# A Helical Minibinder on the Surface of GrpE

The surface covered by this binder was a mostly helical face of GrpE from the Patescibacteria group, where leucines, alanines and phenylalanines lay among a few basic side chains. The binder, 70 residues long, laid two helices across it.

Target sequence: MDENEDISIEEDGLEEKAMSEEELDSAESRVGAKADKLKNELATVKRERQEYMDGWQRAKADYVNSLKRFEEDKARAKEQGLVKALSALLPAYDTLERARAHGEIPESFEGIAKQFETAFTSLGITQIGEAGESFDPVRHEALGTDPTDDQKKDDTVSSILEKGYAVGESVLRPARVRVFQFEV

Starting binder sequence: SDEAFMRLHNELKEHLEQAQRKVEGELAKARRQAAANGNDDPFDQELIALIQQILRFLASAQRDNEALVQ

This is the structural model for those sequences.
Amino acid sequence: MDENEDISIEEDGLEEKAMSEEELDSAESRVGAKADKLKNELATVKRERQEYMDGWQRAKADYVNSLKRFEEDKARAKEQGLVKALSALLPAYDTLERARAHGEIPESFEGIAKQFETAFTSLGITQIGEAGESFDPVRHEALGTDPTDDQKKDDTVSSILEKGYAVGESVLRPARVRVFQFEV
Amino acid sequence: SDEAFMRLHNELKEHLEQAQRKVEGELAKARRQAAANGNDDPFDQELIALIQQILRFLASAQRDNEALVQ
Repeated sequence: MDENEDISIEEDGLEEKAMSEEELDSAESRVGAKADKLKNELATVKRERQEYMDGWQRAKADYVNSLKRFEEDKARAKEQGLVKALSALLPAYDTLERARAHGEIPESFEGIAKQFETAFTSLGITQIGEAGESFDPVRHEALGTDPTDDQKKDDTVSSILEKGYAVGESVLRPARVRVFQFEV
Repeated sequence: SDEAFMRLHNELKEHLEQAQRKVEGELAKARRQAAANGNDDPFDQELIALIQQILRFLASAQRDNEALVQ
């Protein structure tokens, strides 16, 4: 609701006088033309306001979607930093496990190995790779297949070539395995 | 043998030192990200605390490994 002039002229006039019928008809036509013009201007302003509102709503939605994407990227980056820090522990532990496998780990190094295992438990690190478990390409790397005549063993881990590790759902290192393949 | 013992000690020492450097790098990254977020995001502070826990563990393992060859 805005402009207008029905106001007209207010006061206008310096004088008011009786008008002829012809003057009244002309004045009435001019008032009608002004009213139509103001009506059109109001419709234009309302349309422009709606266009701004629509544009603002689209920009707001784009901004909200961008904020959501930014928060997801930030969370992913933090998880990657933790995974990298935890993965950095694995070569030291591999050294101790290799010595255990040869049966020649001195008793003094067993204390350090147990410190690692305690820390892994506290940090939520678990081993990947157990014979008989279902093959999962996220957690396992298949390096070969072994035939089986037991259909129930198809696509299960046959043997562990190298252990993997995970923390929660994040894989620090996949297990390298051989997988059973059913043969008729 | 004394040779096998020293080989194990030196290999473990090298891997522990490499782990320390990598984890220190991740700590620095986490601190930069936390500062960029205004240092008031609880998730940032929890990550920093976890990485600091890993560094304390590595320091303890390094000391124990060095103690073996006094």

All structures and outcomes here were computed, and none was confirmed by experiment. Each mutant was made from, and compared with, the current lead, meaning the best design up to that point.

## Helix 2 and the middle of helix 1

With F43E+F57H, the complex was predicted to be more loosely bound than with the starting design. On binder helix 2, Phe43 had grazed target Lys78, while Phe57 had rested against target Leu89, Gln115, Phe116 and Ala119. The mutant could not be placed reliably on the target. Polar histidine may have suited that largely nonpolar patch poorly, but either mutation could have been responsible.

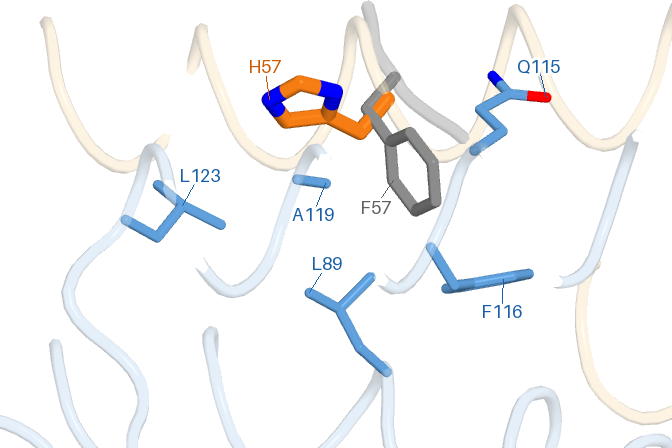
F57H, with the old side chain in gray, the new one in orange, and target Leu89, Gln115, Phe116, Ala119 and Leu123 in blue. Throughout, dashed lines are the polar contacts of just the one model drawn; a bond that most other predictions lack is treated as absent in the text.

After D44N, the binder showed a loss in predicted affinity. Asp44, early in binder helix 2, had made no consistent contact with the target, and the mutant's position was uncertain. The contacts did not explain the result, although removing a negative charge near a lysine-rich stretch of the target may have weakened long-range attraction.

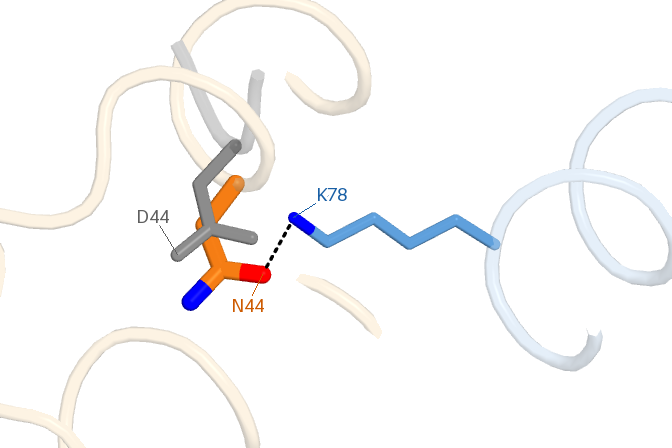
D44N, shown with target Lys78.

For A19W+L47M, computed binding moved sharply downward. Ala19 on binder helix 1 had just reached target Ala88, and Leu47 on helix 2 had leaned on target Lys78 and Leu82. No dependable arrangement emerged for the mutant. Tryptophan may have been too large for an alanine's space, though the methionine's share was unknown.

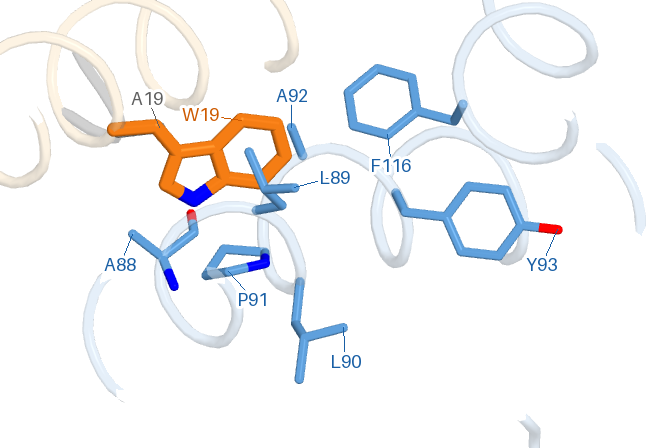
A19W laid onto the earlier design's pose, with target residues including Ala88, Leu89, Ala92 and Phe116.

Following V23W, predicted binding was reduced. Val23 on binder helix 1 had sat against target Ala85, and the tryptophan version had no clear placement. A small target side chain lets a partner helix approach closely, which probably left little room for an indole ring.

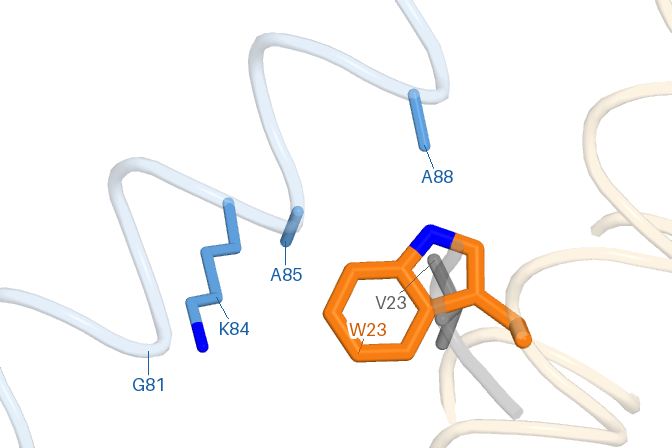
V23W, with target Gly81, Lys84, Ala85 and Ala88.

With F57I, the modelled complex seemed more tightly bound, and this mutant became the current lead. Of the phenylalanine's target partners, Ile57 kept only Ala119. Binder Ala61 now met target Phe116, while binder Asp64 lost its hydrogen bond to target Gln115. A smaller side chain that was still hydrophobic may have let helix 2 settle more comfortably, even though it touched less of the target itself.

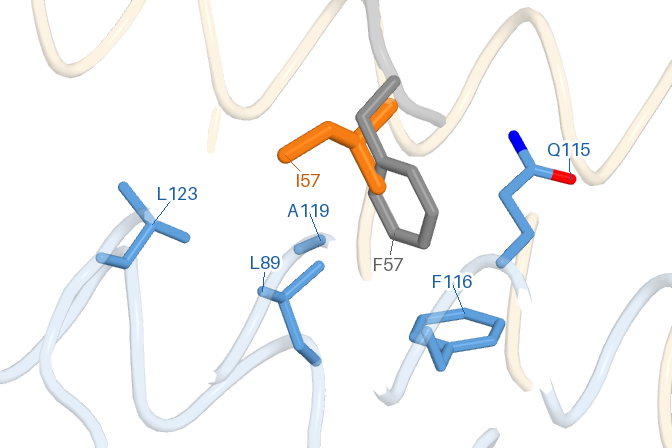
F57I, with target Leu89, Gln115, Phe116, Ala119 and Leu123.

## The rim of the interface

After E14R+Q53E, expected affinity fell below that of the current lead. Position 14 on binder helix 1 had no lasting target partner before or after. On helix 2, Gln53 had brushed target Ser122 and Leu123, whereas Glu53 brushed only Ser122. So small a difference explained little, and either change in charge may have mattered.

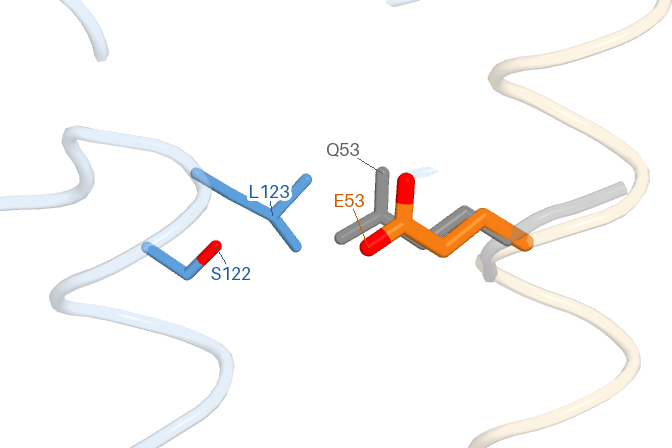
Q53E, with target Ser122 and Leu123.

For F43N, the direction of predicted binding was steeply downward. In the current lead, binder Phe43 lay against target Lys78, and the mutant found no trustworthy position. Lysine carries a long hydrocarbon stem beneath its charge, which an aromatic ring probably covered better than a short, polar asparagine could.

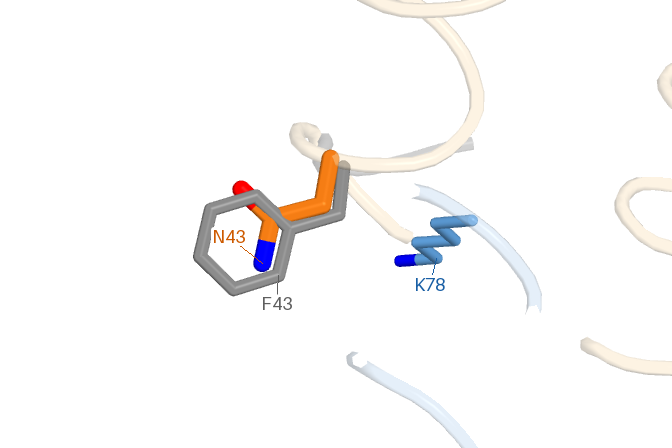
F43N, with target Lys78.

Following H9M+K29Q, computed binding was greatly reduced. On binder helix 1, His9 had lightly touched target Phe109, and Lys29 had stood near the similarly charged target Lys84. Removing that repulsion might have seemed helpful, but the mutant's placement was unresolved, and the contacts gave no clear reason for the loss.

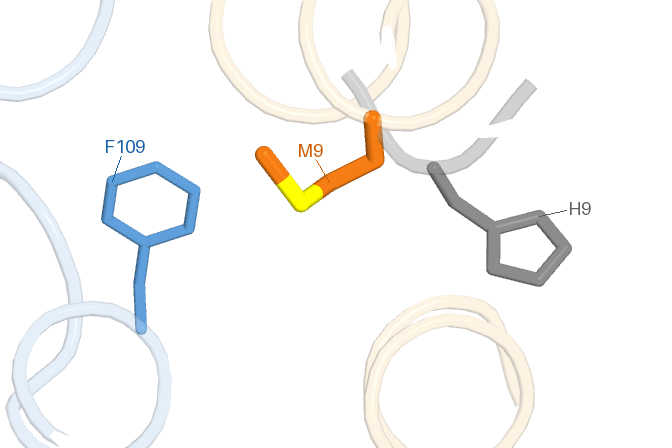
H9M, with target Phe109.

With D41P+D64E, the predicted complex seemed far more loosely bound. Asp41 in the binder's loop had formed salt bridges with target Lys74 and Lys78, and Asp64 on helix 2 had touched target Ile112. The mutant could not be positioned with confidence. Proline cannot form those bridges and restricts the backbone, while the longer glutamate may have crowded its site, so either could have contributed.

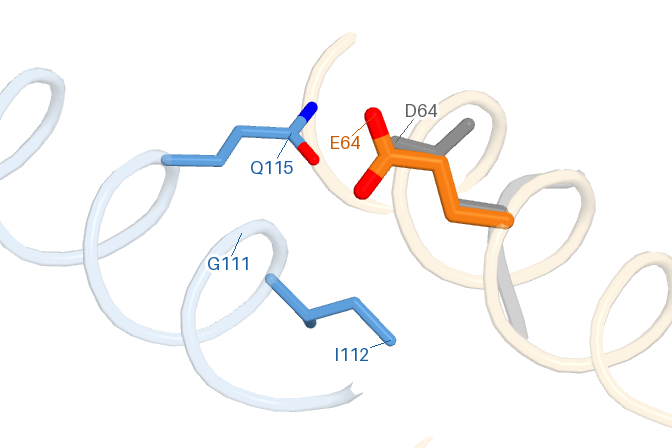
D64E, with target Gly111, Ile112 and Gln115.

After H9L, the binder showed a large loss in modelled affinity. Binder His9 had made only glancing contact with target Phe109, and the mutant had no settled placement, so the contacts left the size of the loss unexplained. Both mutants with a nonpolar residue here fared badly, suggesting that histidine's flat ring or its polarity mattered.

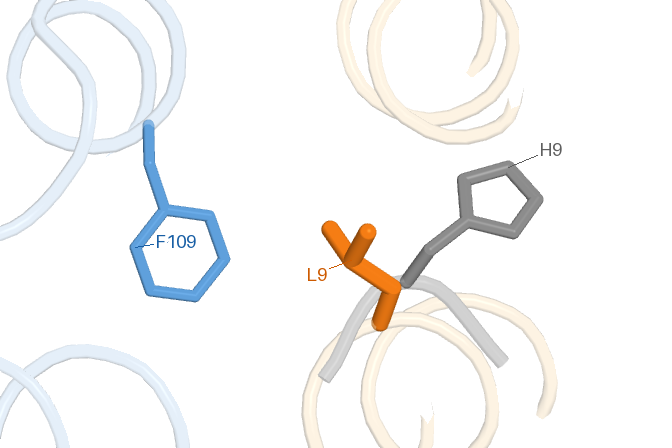
H9L, with target Phe109.

## The hydrophobic face and its neighboring charges

For F5L+L12A, predicted binding went far downward. Early in binder helix 1, Phe5 had covered target Pro106 and Phe109, and Leu12 had nestled among target Ala92, Leu96, Phe109 and Ile112. No reliable complex emerged. Shrinking both side chains probably left this hydrophobic patch underfilled, though their effects could not be separated.

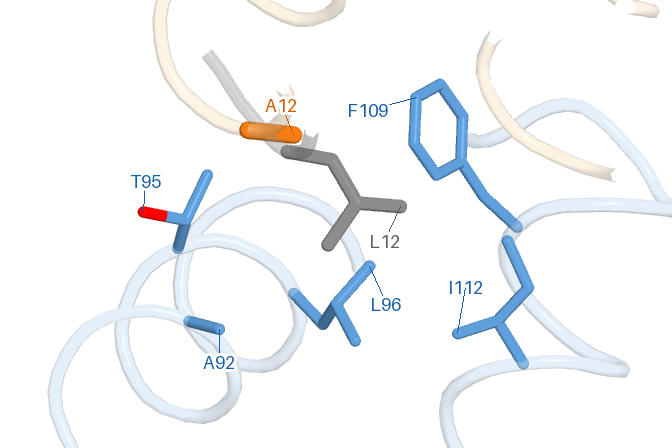
L12A, with target Ala92, Thr95, Leu96, Phe109 and Ile112.

Following I54M, expected binding was much reduced. Ile54, in the middle of binder helix 2, had fitted against target Ala85, Leu86 and Leu89, and the mutant's position was in doubt. Methionine is also hydrophobic but is longer and more flexible, so the site appeared to prefer a compact, branched shape.

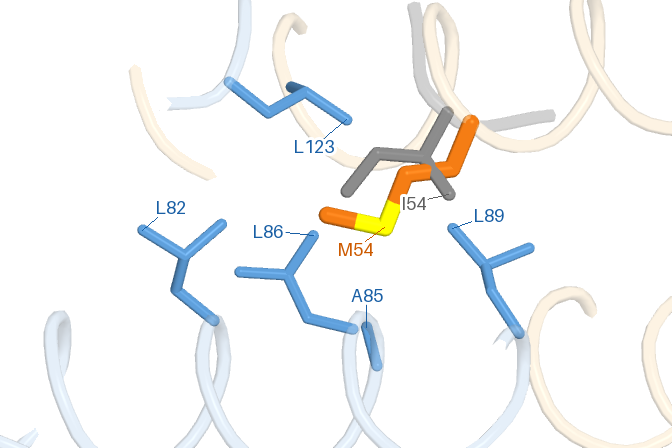
I54M, with target Leu82, Ala85, Leu86, Leu89 and Leu123.

With E11R, the complex was predicted to be much more loosely bound. Glu11 on binder helix 1 had touched target Thr95 and formed a salt bridge with target Arg98. The mutant gave no credible arrangement, but reversing the charge presumably turned an attraction into a repulsion.

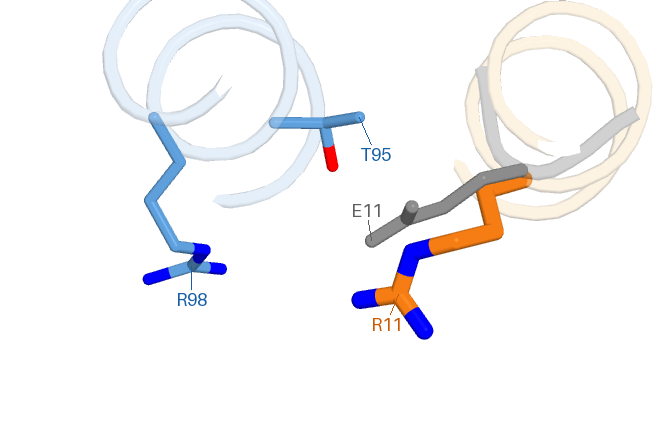
E11R, with target Thr95 and Arg98.

## Around target Ile112, Gln115 and Thr95

After Q33R+D64S, the binder showed a gain in predicted affinity, and both mutations joined F57I in the current lead. Late in binder helix 1, Gln33 had lacked a steady partner, whereas Arg33 reached target Ala77. Binder Ser64 kept the aspartate's contact with target Ile112 and hydrogen-bonded to target Gln115. Binder Ile57 also gained target Leu123, and binder Asn65 gained target Ile112. The arginine's reach, the serine's small hydroxyl side chain, or both may have helped.

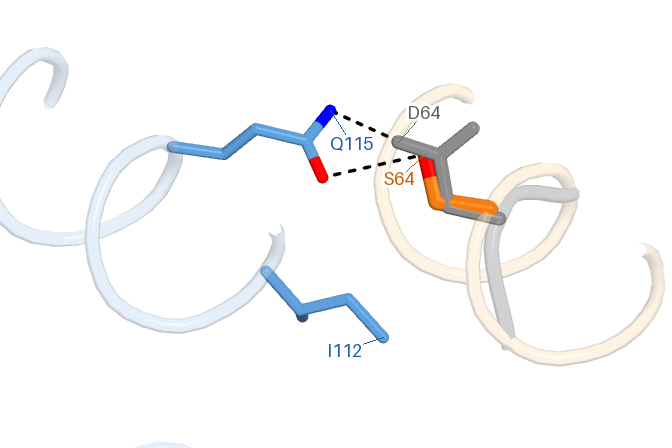
D64S, with target Ile112 and Gln115.

For L12T, computed binding turned sharply downward. Binder Leu12 had filled the space among target Ala92, Leu96, Phe109 and Ile112, whereas Thr12 only skimmed target Thr95 and Leu96. Like the earlier alanine, threonine was probably too short for this pocket, and it also brought a hydroxyl into nonpolar surroundings.

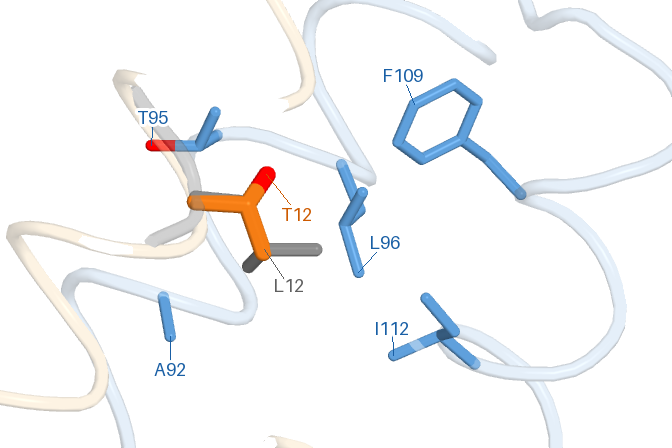
L12T, with target Ala92, Thr95, Leu96, Phe109 and Ile112.

Following A61L, predicted binding was greatly enhanced, and the mutation was carried into the current lead. On binder helix 2, Ala61 had touched target Phe116, and Leu61 lay against both that ring and target Gln115. Binder Leu68 picked up target Ile112, although binder Leu16 lost target Phe116 and binder Asn65 lost target Ile112. Leucine seemingly filled space that alanine had left open, burying enough nonpolar surface to outweigh those losses.

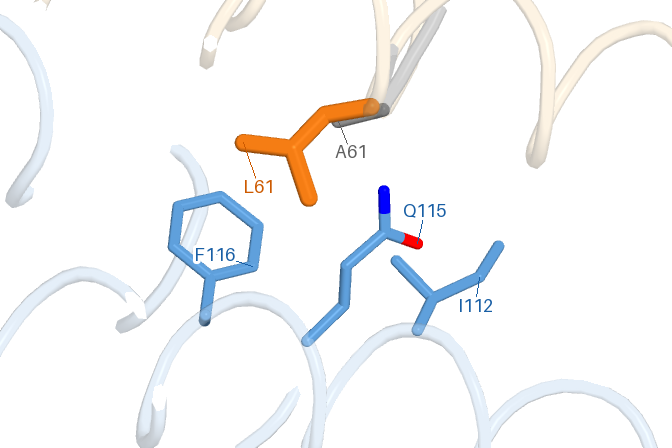
A61L, with target Ile112, Gln115 and Phe116.

With H15S, the modelled complex seemed about as tightly bound, and the current lead stayed unchanged. His15 on binder helix 1 had rested on target Pro91 and Ala92. Ser15 kept Ala92 and hydrogen-bonded to target Thr95, but binder Glu11 lost both Thr95 and its salt bridge to target Arg98. The gain and the losses may have roughly cancelled.

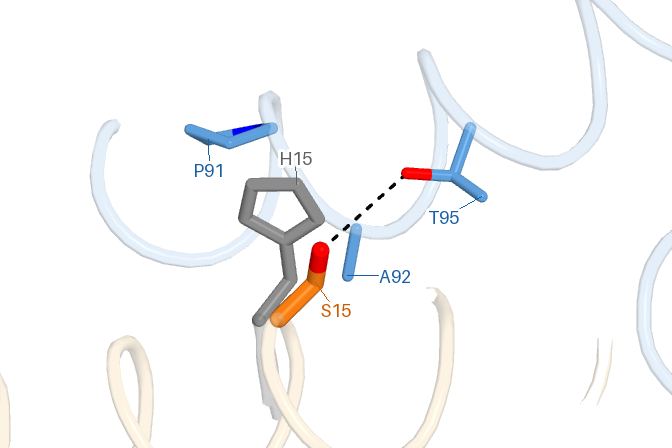
H15S, with target Pro91, Ala92 and Thr95.

## The interface as a whole

The best design overall carried Q33R+F57I+A61L+D64S. It was predicted to bind far better than the starting design, and its interface was modelled with confidence.

Final binder sequence: SDEAFMRLHNELKEHLEQAQRKVEGELAKARRRAAANGNDDPFDQELIALIQQILRILASLQRSNEALVQ

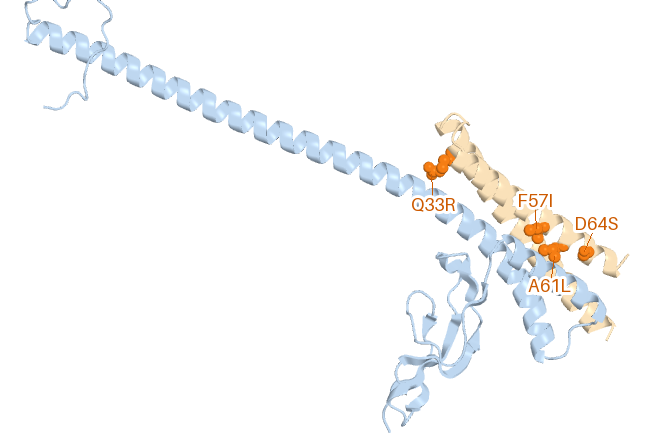
The whole final complex, with the target in pale blue, the binder in pale orange, and the side chains that differ from the start as orange spheres.

The predictions favored a hydrophobic binder face with side chains sized to each site. On helix 1, that meant Phe5 and Leu12 against the patch around target Phe109, with small Ala19 and Val23 opposite the target's alanines. On helix 2, it meant Phe43 over target Lys78, branched isoleucines at 54 and 57, and leucine at 61 against target Gln115 and Phe116.

Around that face, the predictions favored keeping binder His9, an acidic residue at 11 opposite target Arg98, and Asp44. Support for binder Asp41, Arg33 and Ser64 came only from paired mutations. The changes to avoid, by these predictions, were short side chains at binder position 12, tryptophan at 23 and possibly 19, methionine at 54, polar residues at 43, aliphatic residues at 9, and a positive charge at 11.